Reading the interface between a nanobody and a helix-turn-helix regulator

The target is a helix-turn-helix transcriptional regulator from Pseudomonadota, possibly one domain of a larger protein. The binding site spans helical surfaces, a short loop and part of a strand. The binder is a nanobody of 112 residues. All structures and binding changes here are a model's predictions, not laboratory observations.

Target sequence: MENYSCFALDRTFAALSEPTRRTILNQLVRGQEVTVTELARHLPIKLPTVLKHLNVLTQAGLVEREKRGRTVRVRLTPDPLKEAADWLTRYEGFWTQSLDRLTEIAEAREDAKRSSERKSPPKARGRS

Starting nanobody: EVQLVESGGGLVQAGGSLRLSCVASGIIISNHIMAWYRQPPGNERDWVATILGGWIDYADSVKGRFTVSRDNAKNTLYLQMNSLEPEDTATYYCWDIHKRIWGQGTLVTVSS

Co-folded model of the target and the binder:
């Protein structure tokens, strides 16, 4: 249940970790639905390599492919991308809160110039 | 029944500003990836901007001049257009990527 959710995010972020796949996703966000040939035209790589990237995106649930005659059309499957974006937004709040905490500690340090033995910050769940 | 209704178009002189609205019903816009497109007269629809959570990406031709925003309480997506040029003349459409639906469009005419 929660482990299944973690696996889905892992697949999404793994798919996003490669610049060509991010370029493909940008085209799909901008263009609605494109052919594999149209995608390949905008990329400095050969068609077989484009297909390998599309396979990774498909397995992550980020794209769908549909054969229509001799053409293959590709479109975004937006839910996993939206989920990843929402996760990052929650992480942004954690970082802001940690910076506020550091500011409070720095301002309090005038009275505690002795070496501090403050514990490390707690591990955040959103870092994995 | 999902509906997107654009408004705020009109005639404006070059260098002017307009704000477009897209009021959504049947969806909660903060839950979806939303976009603005435009269709210049006699041409295909062109991508203008996409909002994905807190992230917004713009076409190069409008970057720095157009701003997308959202009012979740009104379930409304906005496009603030500044420094308008005659090349910005188009019918502007709101697009829901999840539902794959368009609004009816609102015409913007920028006169020189």
């Amino acid at each position: 249940m929660e482990n299944y959710s973690c696996f889905a995010l892992d697949r999404t972020f793994a798919a996003l970790s490669e610049p060509t796949r991010r370029t493909i996703l940008n085209q799909l966000v901008r263009g609605q639905e494109v052919t594999v040939t149209e995608l390949a035209r905008h990329l400095p790589i050969k068609l077989p390599t484009v297909l390998k990237h599309l396979n990774v995106l498909t397995q992550a649930g980020l794209v769908e492919r549909e054969k229509r005659g001799r053409t293959v059309r590709v479109r975004l499957t937006p839910d996993p991308l939206k989920e990843a974006a929402d996760w990052l937004t929650r992480y942004e709040g954690f970082w802001t809160q940690s910076l506020d905490r550091l500011t409070e500690i720095a301002e309090a340090r005038e009275d505690a110039k002795r070496s501090s033995e403050r514990k490390s910050p707690p591990k955040a769940r959103g870092r994995s | 029944e999902v509906q997107l209704v654009e408004s705020g178009g009109g005639l404006v002189q070059a260098g002017g500003s307009l704000r477009l609205s897209c009021v959504a019903s049947g969806i909660i816009i903060s839950n979806h990836i939303m976009a603005w497109y435009r269709q210049p007269p006699g041409n295909e629809r062109d991508w203008v901007a996409t909002i994905l959570g807190g992230w917004i990406d713009y076409a190069d031709s409008v970057k720095g001049r157009f701003t997308v925003s959202r009012d979740n309480a009104k379930n409304t997506l906005y496009l603030q257009m500044n420094s308008l040029e005659p090349e910005d003349t188009a019918t502007y459409y709101c697009w829901d990527i999840h539902k794959r639906i368009w609004g009816q469009g609102t015409l913007v005419t920028v006169s020189s």

Numbering runs sequentially along each chain, with no antibody scheme. At the outset, the binder's CDR1 and CDR3 loops meet target P78 and K82, its CDR2 reaches from target V29 to A85, and its framework residues Y37 and W47 hold target R30. Each design makes replacements in the binder and is compared with the baseline, the best design so far.

What does T50V do in CDR2? It is predicted to weaken binding greatly. Binder T50 rests against target V29, and with valine the model finds no reliable docking. Valine has much the same shape but no hydroxyl, so that group may matter, although the nonpolar contact alone does not explain the loss.

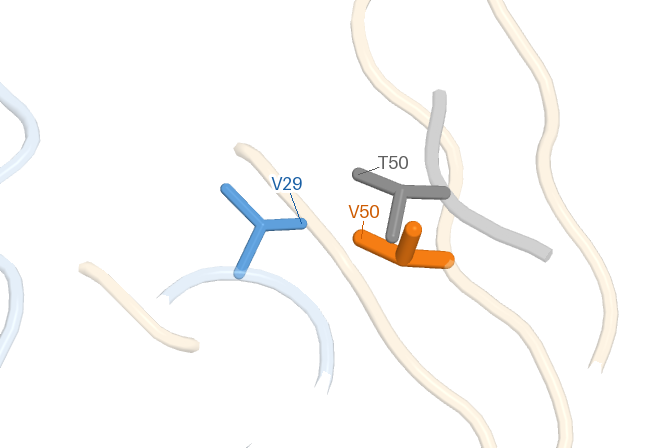
T50V beside target V29, with the old side chain gray, the new one orange and target residues blue. The close-ups each come from a single predicted structure, whose polar contacts are dashed; the text follows the consensus of the predictions, so the two can differ.

How do T50F, G54P and H98K fare together? The design is far inferior by the score, and its placement is uncertain. Binder H98 lies against target P78, D79 and K82 and hydrogen-bonds to D79. Lysine would bring a positive charge near target K82, but crowding at binder position 50 or a proline-stiffened CDR2 could equally be responsible.

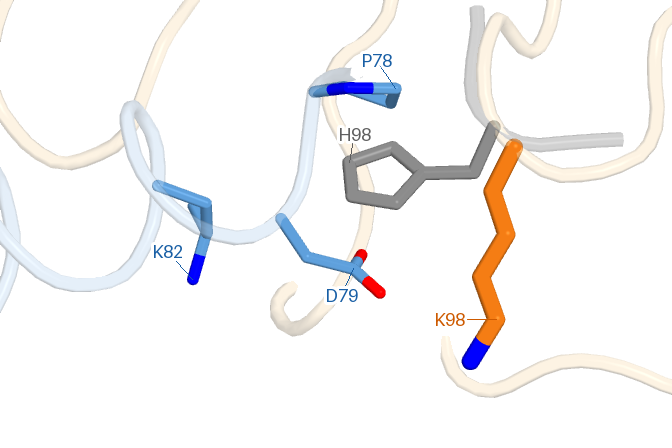
H98K laid onto the baseline pose, with target P78, D79 and K82.

What follows from H32K, T50S and R100K? Predicted binding falls sharply, with no dependable complex. Binder H32 only grazes target K82, and binder R100 lies beside the like-charged target R75. Lysines at both places face positive neighbors, while serine keeps the hydroxyl of binder T50 but loses its methyl. Their effects cannot be separated.

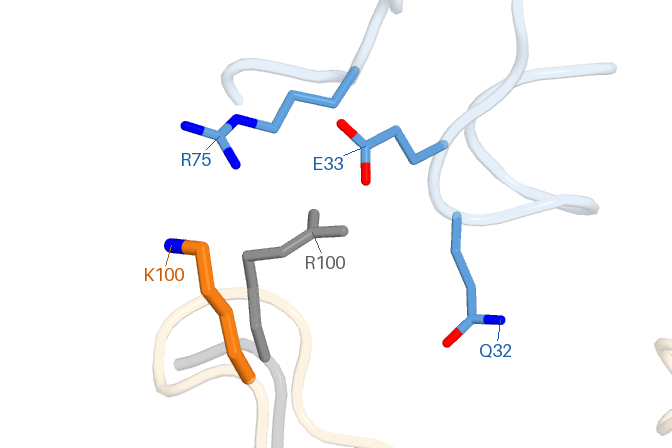
R100K superimposed on the baseline pose, near target Q32, E33 and R75.

What about S30Y, L52W and D57S? This design is much inferior by the score and cannot be placed with confidence. In the baseline, binder S30 makes a backbone hydrogen bond with target K82, L52 nestles against target L81, K82 and A85, and D57 forms a salt bridge with target R30. Two bulky rings arrive as that charge pair is removed, and any of these changes could contribute.

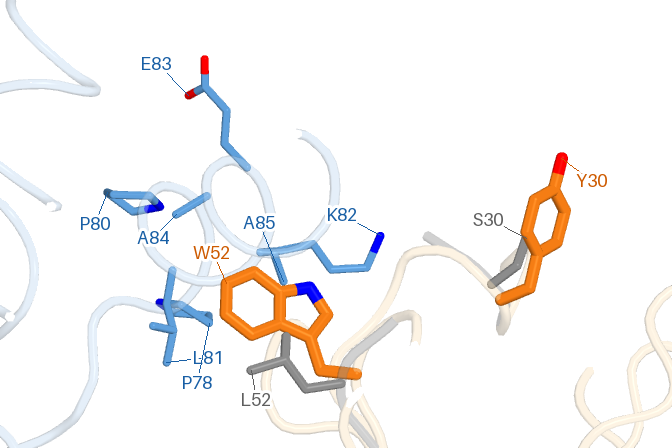
L52W and S30Y laid onto the baseline pose, along target P78 and P80 to A85.

How does L52A compare on its own? It is predicted to weaken binding substantially, and no convincing pose remains. Alanine probably cannot cover target L81, K82 and A85 as leucine does, which suggests that this helical patch needs a sizable nonpolar partner.

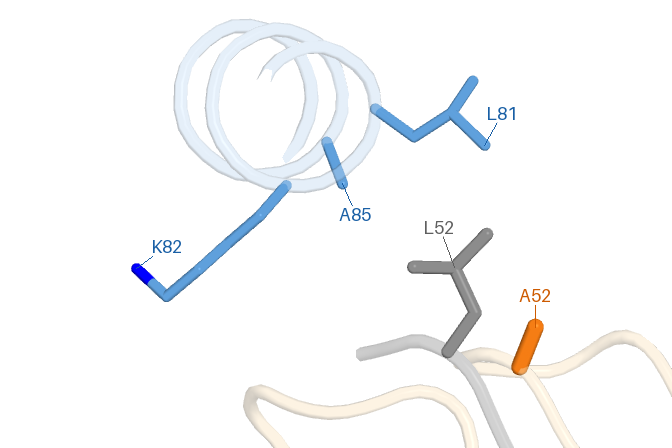
L52A facing target L81, K82 and A85.

What is the effect of H32Q in CDR1? The result is far inferior by the score, with the docking unresolved. Binder H32 has only a glancing contact with target K82, so the contacts do not account for so large a drop.

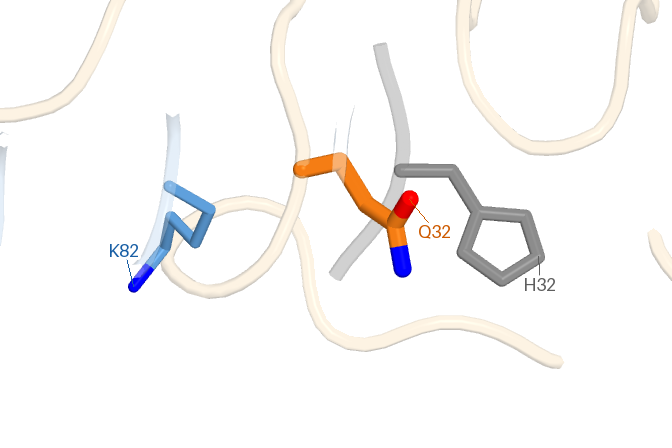
H32Q next to target K82.

What happens with W55F in CDR2? It is predicted to strengthen binding and becomes the baseline. Binder W55 merely brushes target L88, whereas F55 settles against both A85 and L88. Binder G54 also gains a backbone hydrogen bond with target T89. The smaller ring seems to let the loop sit closer to the helix.

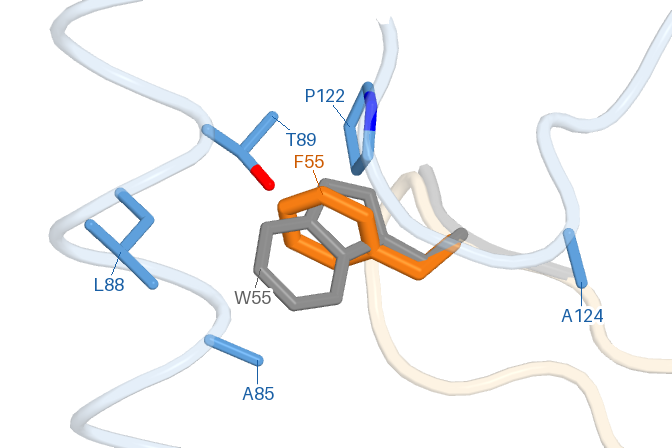
W55F with the old binder laid onto the new pose, showing target A85, L88 and T89.

Where do I33L, F55W and D57E lead? They are predicted to weaken binding greatly, leaving no trustworthy pose. Tryptophan undoes the preceding gain at target A85 and L88. Leucine changes the branching of binder I33, which touches target P78 and K82, and glutamate lengthens the acid paired with target R30. Only position 55 has been compared alone.

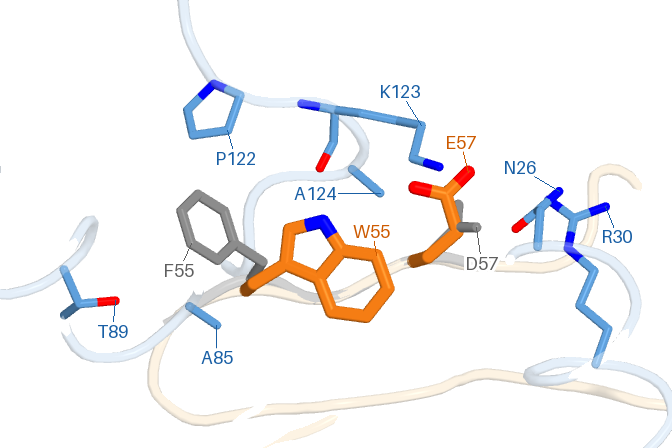
F55W and D57E placed on the baseline pose, with target N26, R30, A85 and T89.

How does the set L52D, I97V and R100K perform? It is far inferior by the score, and the model cannot settle on a complex. Aspartate puts a short, charged group against target L81 and A85, plausibly a poor match despite nearby K82. Valine may also shorten the reach of binder I97 toward target P78, while lysine keeps a positive charge by target R75.

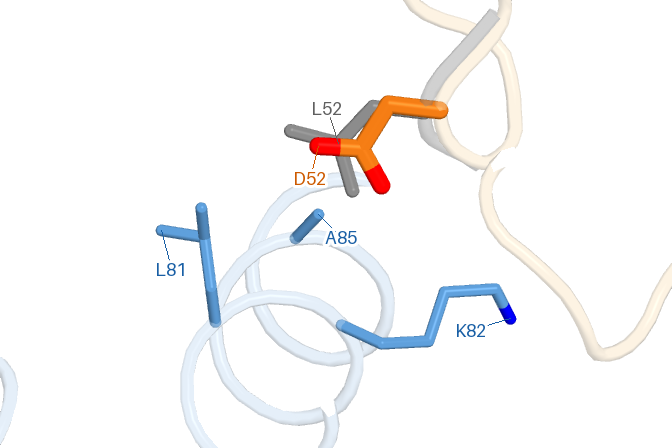
L52D laid onto the baseline pose, against target L81, K82 and A85.

What comes of G54L, I56T and D57W? The design is superior by the score, and all three are carried forward. Binder W57 gives up the salt bridge with target R30 but hydrogen-bonds to target N26 and leans on V29. Binder L54 trades the backbone bond with target T89 for contact with E92, and position 56 has no lasting contact before or after.

Elsewhere, binder T50 and W95 gain hydrogen bonds to the backbone of target V29 and G31, respectively, and binder I97 meets G31. Binder I33 loses target K82, and binder W102 loses target Q32. A closer fit around the target's V29 to G31 may outweigh those losses, though no single replacement can take the credit.

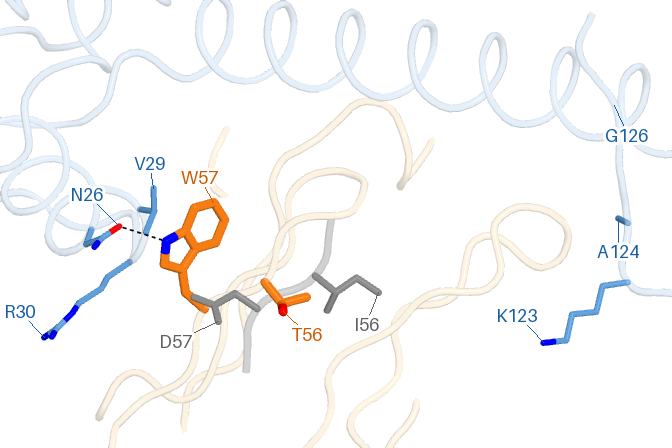
D57W and I56T, with target N26, V29 and R30.

What do S30R, L52F and W57D bring? Together they are predicted to weaken binding markedly. Binder D57 gives up target N26 and V29 and only skims R30. Binder R30 loses the backbone bond with target K82, and F52 touches target L81 and A85 but not K82. Binder N31 gains target A85 and D86, and binder H32 gains K82, but I33 leaves target P78 and F55 leaves A85 and L88. The losses appear to dominate.

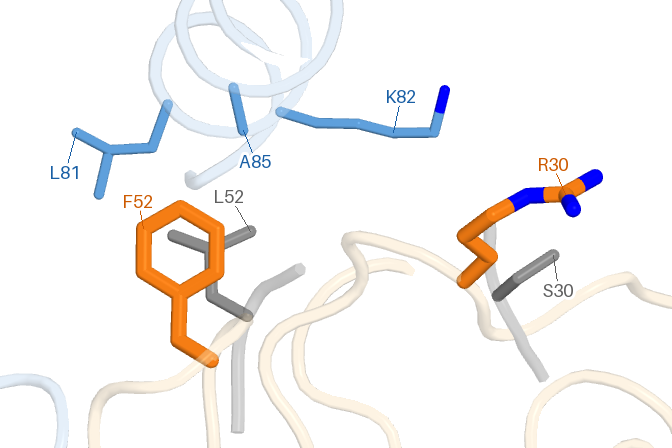
L52F and S30R near target L81, K82 and A85.

And what of H32R, L52F and I97M? This combination is predicted to strengthen binding and becomes the baseline. Binder M97 spreads across target V29, G31, L76 and P78, where isoleucine reached only G31, so a long, flexible nonpolar chain seems to suit this spot. Binder R32 lies along target K82 despite their like charges, and F52 covers target L81 and A85.

Binder N31 now touches target A85 and hydrogen-bonds to D86 and T89. In exchange, binder S30 loses its bond with target K82, L54 leaves target E92, and F55 leaves A85. Since L52F also appears in the previous design, its worth cannot be judged apart from its companions.

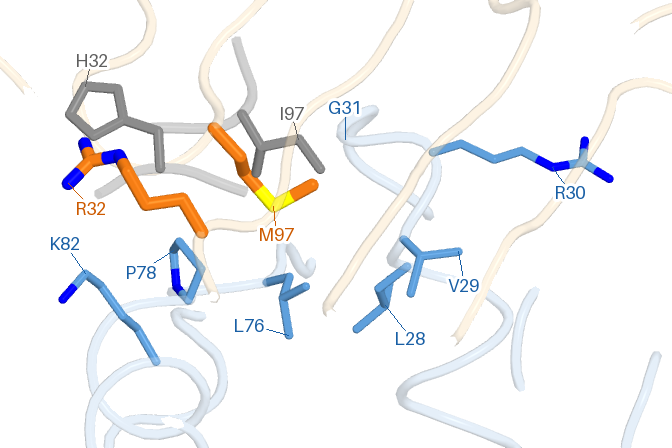
I97M and H32R, with target V29, G31, L76, P78 and K82.

How do R32N, H98R and R100T turn out? The design is much inferior by the score and lacks a credible docking. Asparagine may be too short to follow target K82, and arginine could disturb the fit of binder H98 at target P78, D79 and K82. Threonine removes the like charge beside target R75, but that does not rescue the set.

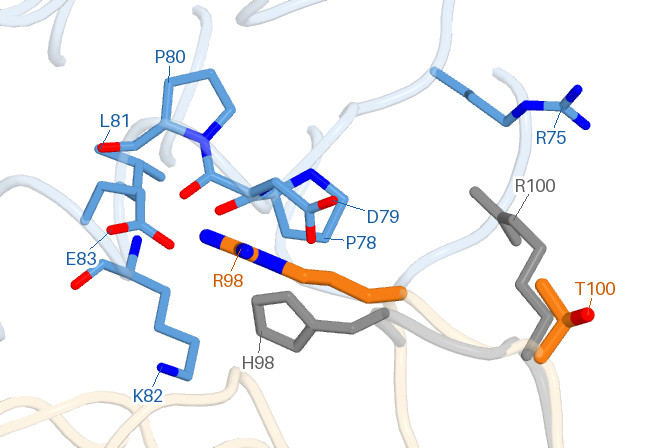
H98R and R100T overlaid on the baseline pose, with target R75, P78, D79 and K82.

What results from N31S, M97Q and R100Y? Modelled binding weakens greatly, and the pose is in doubt. Serine is unlikely to span target A85, D86 and T89 as binder N31 does. Glutamine brings a polar tip to the largely nonpolar surroundings of binder M97, and tyrosine sets a ring beside target R75. None is tested alone.

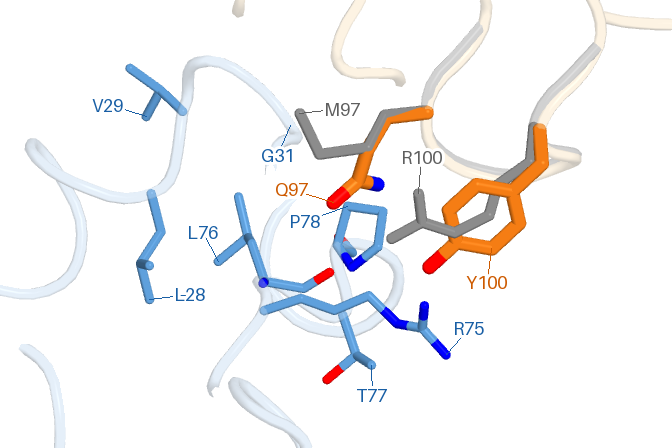
M97Q and R100Y laid onto the baseline pose, near target V29, G31, R75, L76 and P78.

How does the design with T50I, F52Y and R100K rank? It is far inferior by the score, with no secure placement. Isoleucine lacks the hydroxyl that probably links binder T50 to the backbone of target V29. Tyrosine adds a polar group near target L81 and A85, and lysine still faces the charge of target R75.

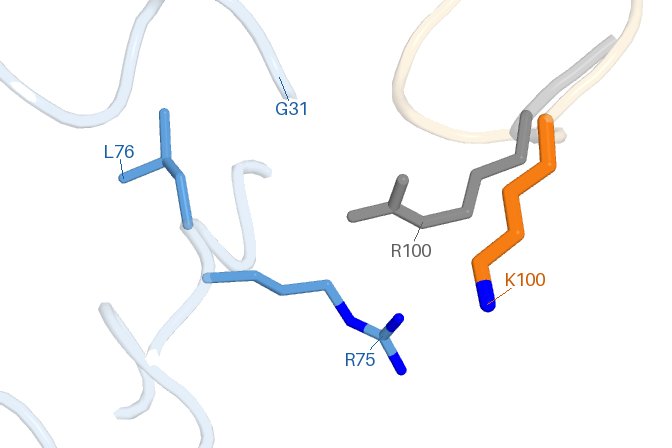
R100K set on the baseline pose, with target G31, R75 and L76.

What happens when I33L, T50V and M97W are combined? They are predicted to weaken binding severely, and no firm pose emerges. T50V, costly alone in the starting design, again removes the hydroxyl by target V29. Rigid tryptophan may not fit between target V29 and P78 as methionine does, and leucine could alter how binder position 33 meets target P78 and L81.

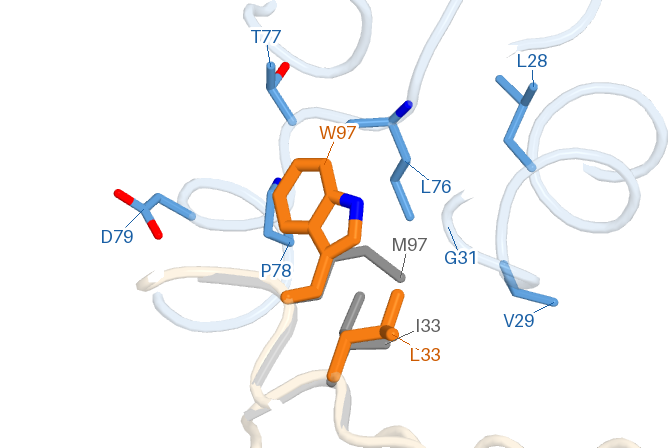
M97W and I33L superimposed on the baseline pose, with target V29, G31, L76 and P78.

What is the outcome for T50W, F52R and R100Y? The design is greatly inferior by the score and its docking is unreliable. Tryptophan likely crowds target V29, while arginine brings charge to the patch at target L81 and A85, close to K82. Any effect of tyrosine at target R75 is hidden among these changes.

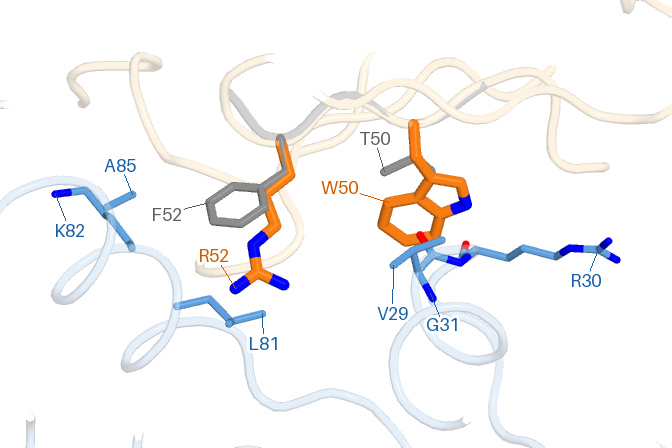
T50W and F52R laid onto the baseline pose, with target V29, R30, L81, K82 and A85.

What do N31T, R32Y and F52Y do? Predicted binding drops steeply, without a well-defined complex. Threonine may not reproduce the bonds from binder N31 to target A85, D86 and T89. The tyrosines replace a flexible chain along target K82 and add a hydroxyl near target L81, so the cause remains open.

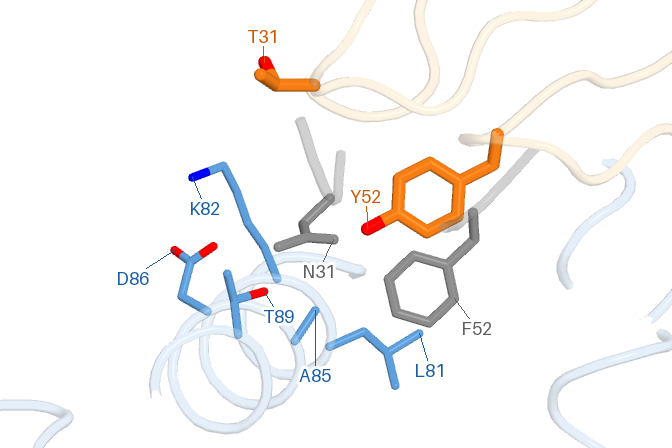
F52Y and N31T, with target L81, K82, A85, D86 and T89.

The best design overall carries H32R, L52F, G54L, W55F, I56T, D57W and I97M. It is far superior to the start by the score, and its interface is predicted with confidence.

Final nanobody: EVQLVESGGGLVQAGGSLRLSCVASGIIISNRIMAWYRQPPGNERDWVATIFGLFTWYADSVKGRFTVSRDNAKNTLYLQMNSLEPEDTATYYCWDMHKRIWGQGTLVTVSS

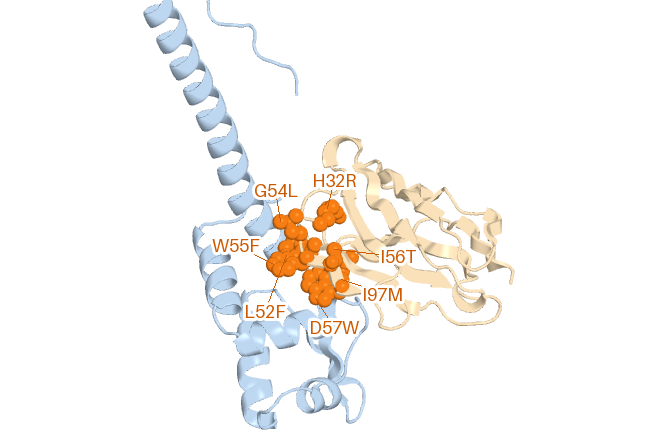
The final complex, with the target pale blue, the binder pale orange and side chains that differ from the start as orange spheres.

The predictions favor nonpolar cover for two parts of this target. Around target V29, G31, L76 and P78, that means flexible methionine at binder position 97, with tryptophans at 57 and 95. At target L81 and A85, it means leucine or phenylalanine at binder position 52, with I33 bridging target P78 and L81. Binder position 55 does better with phenylalanine than tryptophan.

Hydrogen bonds frame these patches: binder T50 to the backbone of target V29, Y37 to the backbone of R30, H98 to D79, and N31 to A85, D86 and T89. Binder R32 lies along target K82, and binder W47 against target R30. The clearest things to avoid are valine at binder position 50, alanine at 52 and glutamine at 32, each predicted to be costly alone. Other replacements at 50, charged or polar groups at 52, and changes to binder N31, H98 or R100 appear only in inferior combinations, so the case against them is less certain.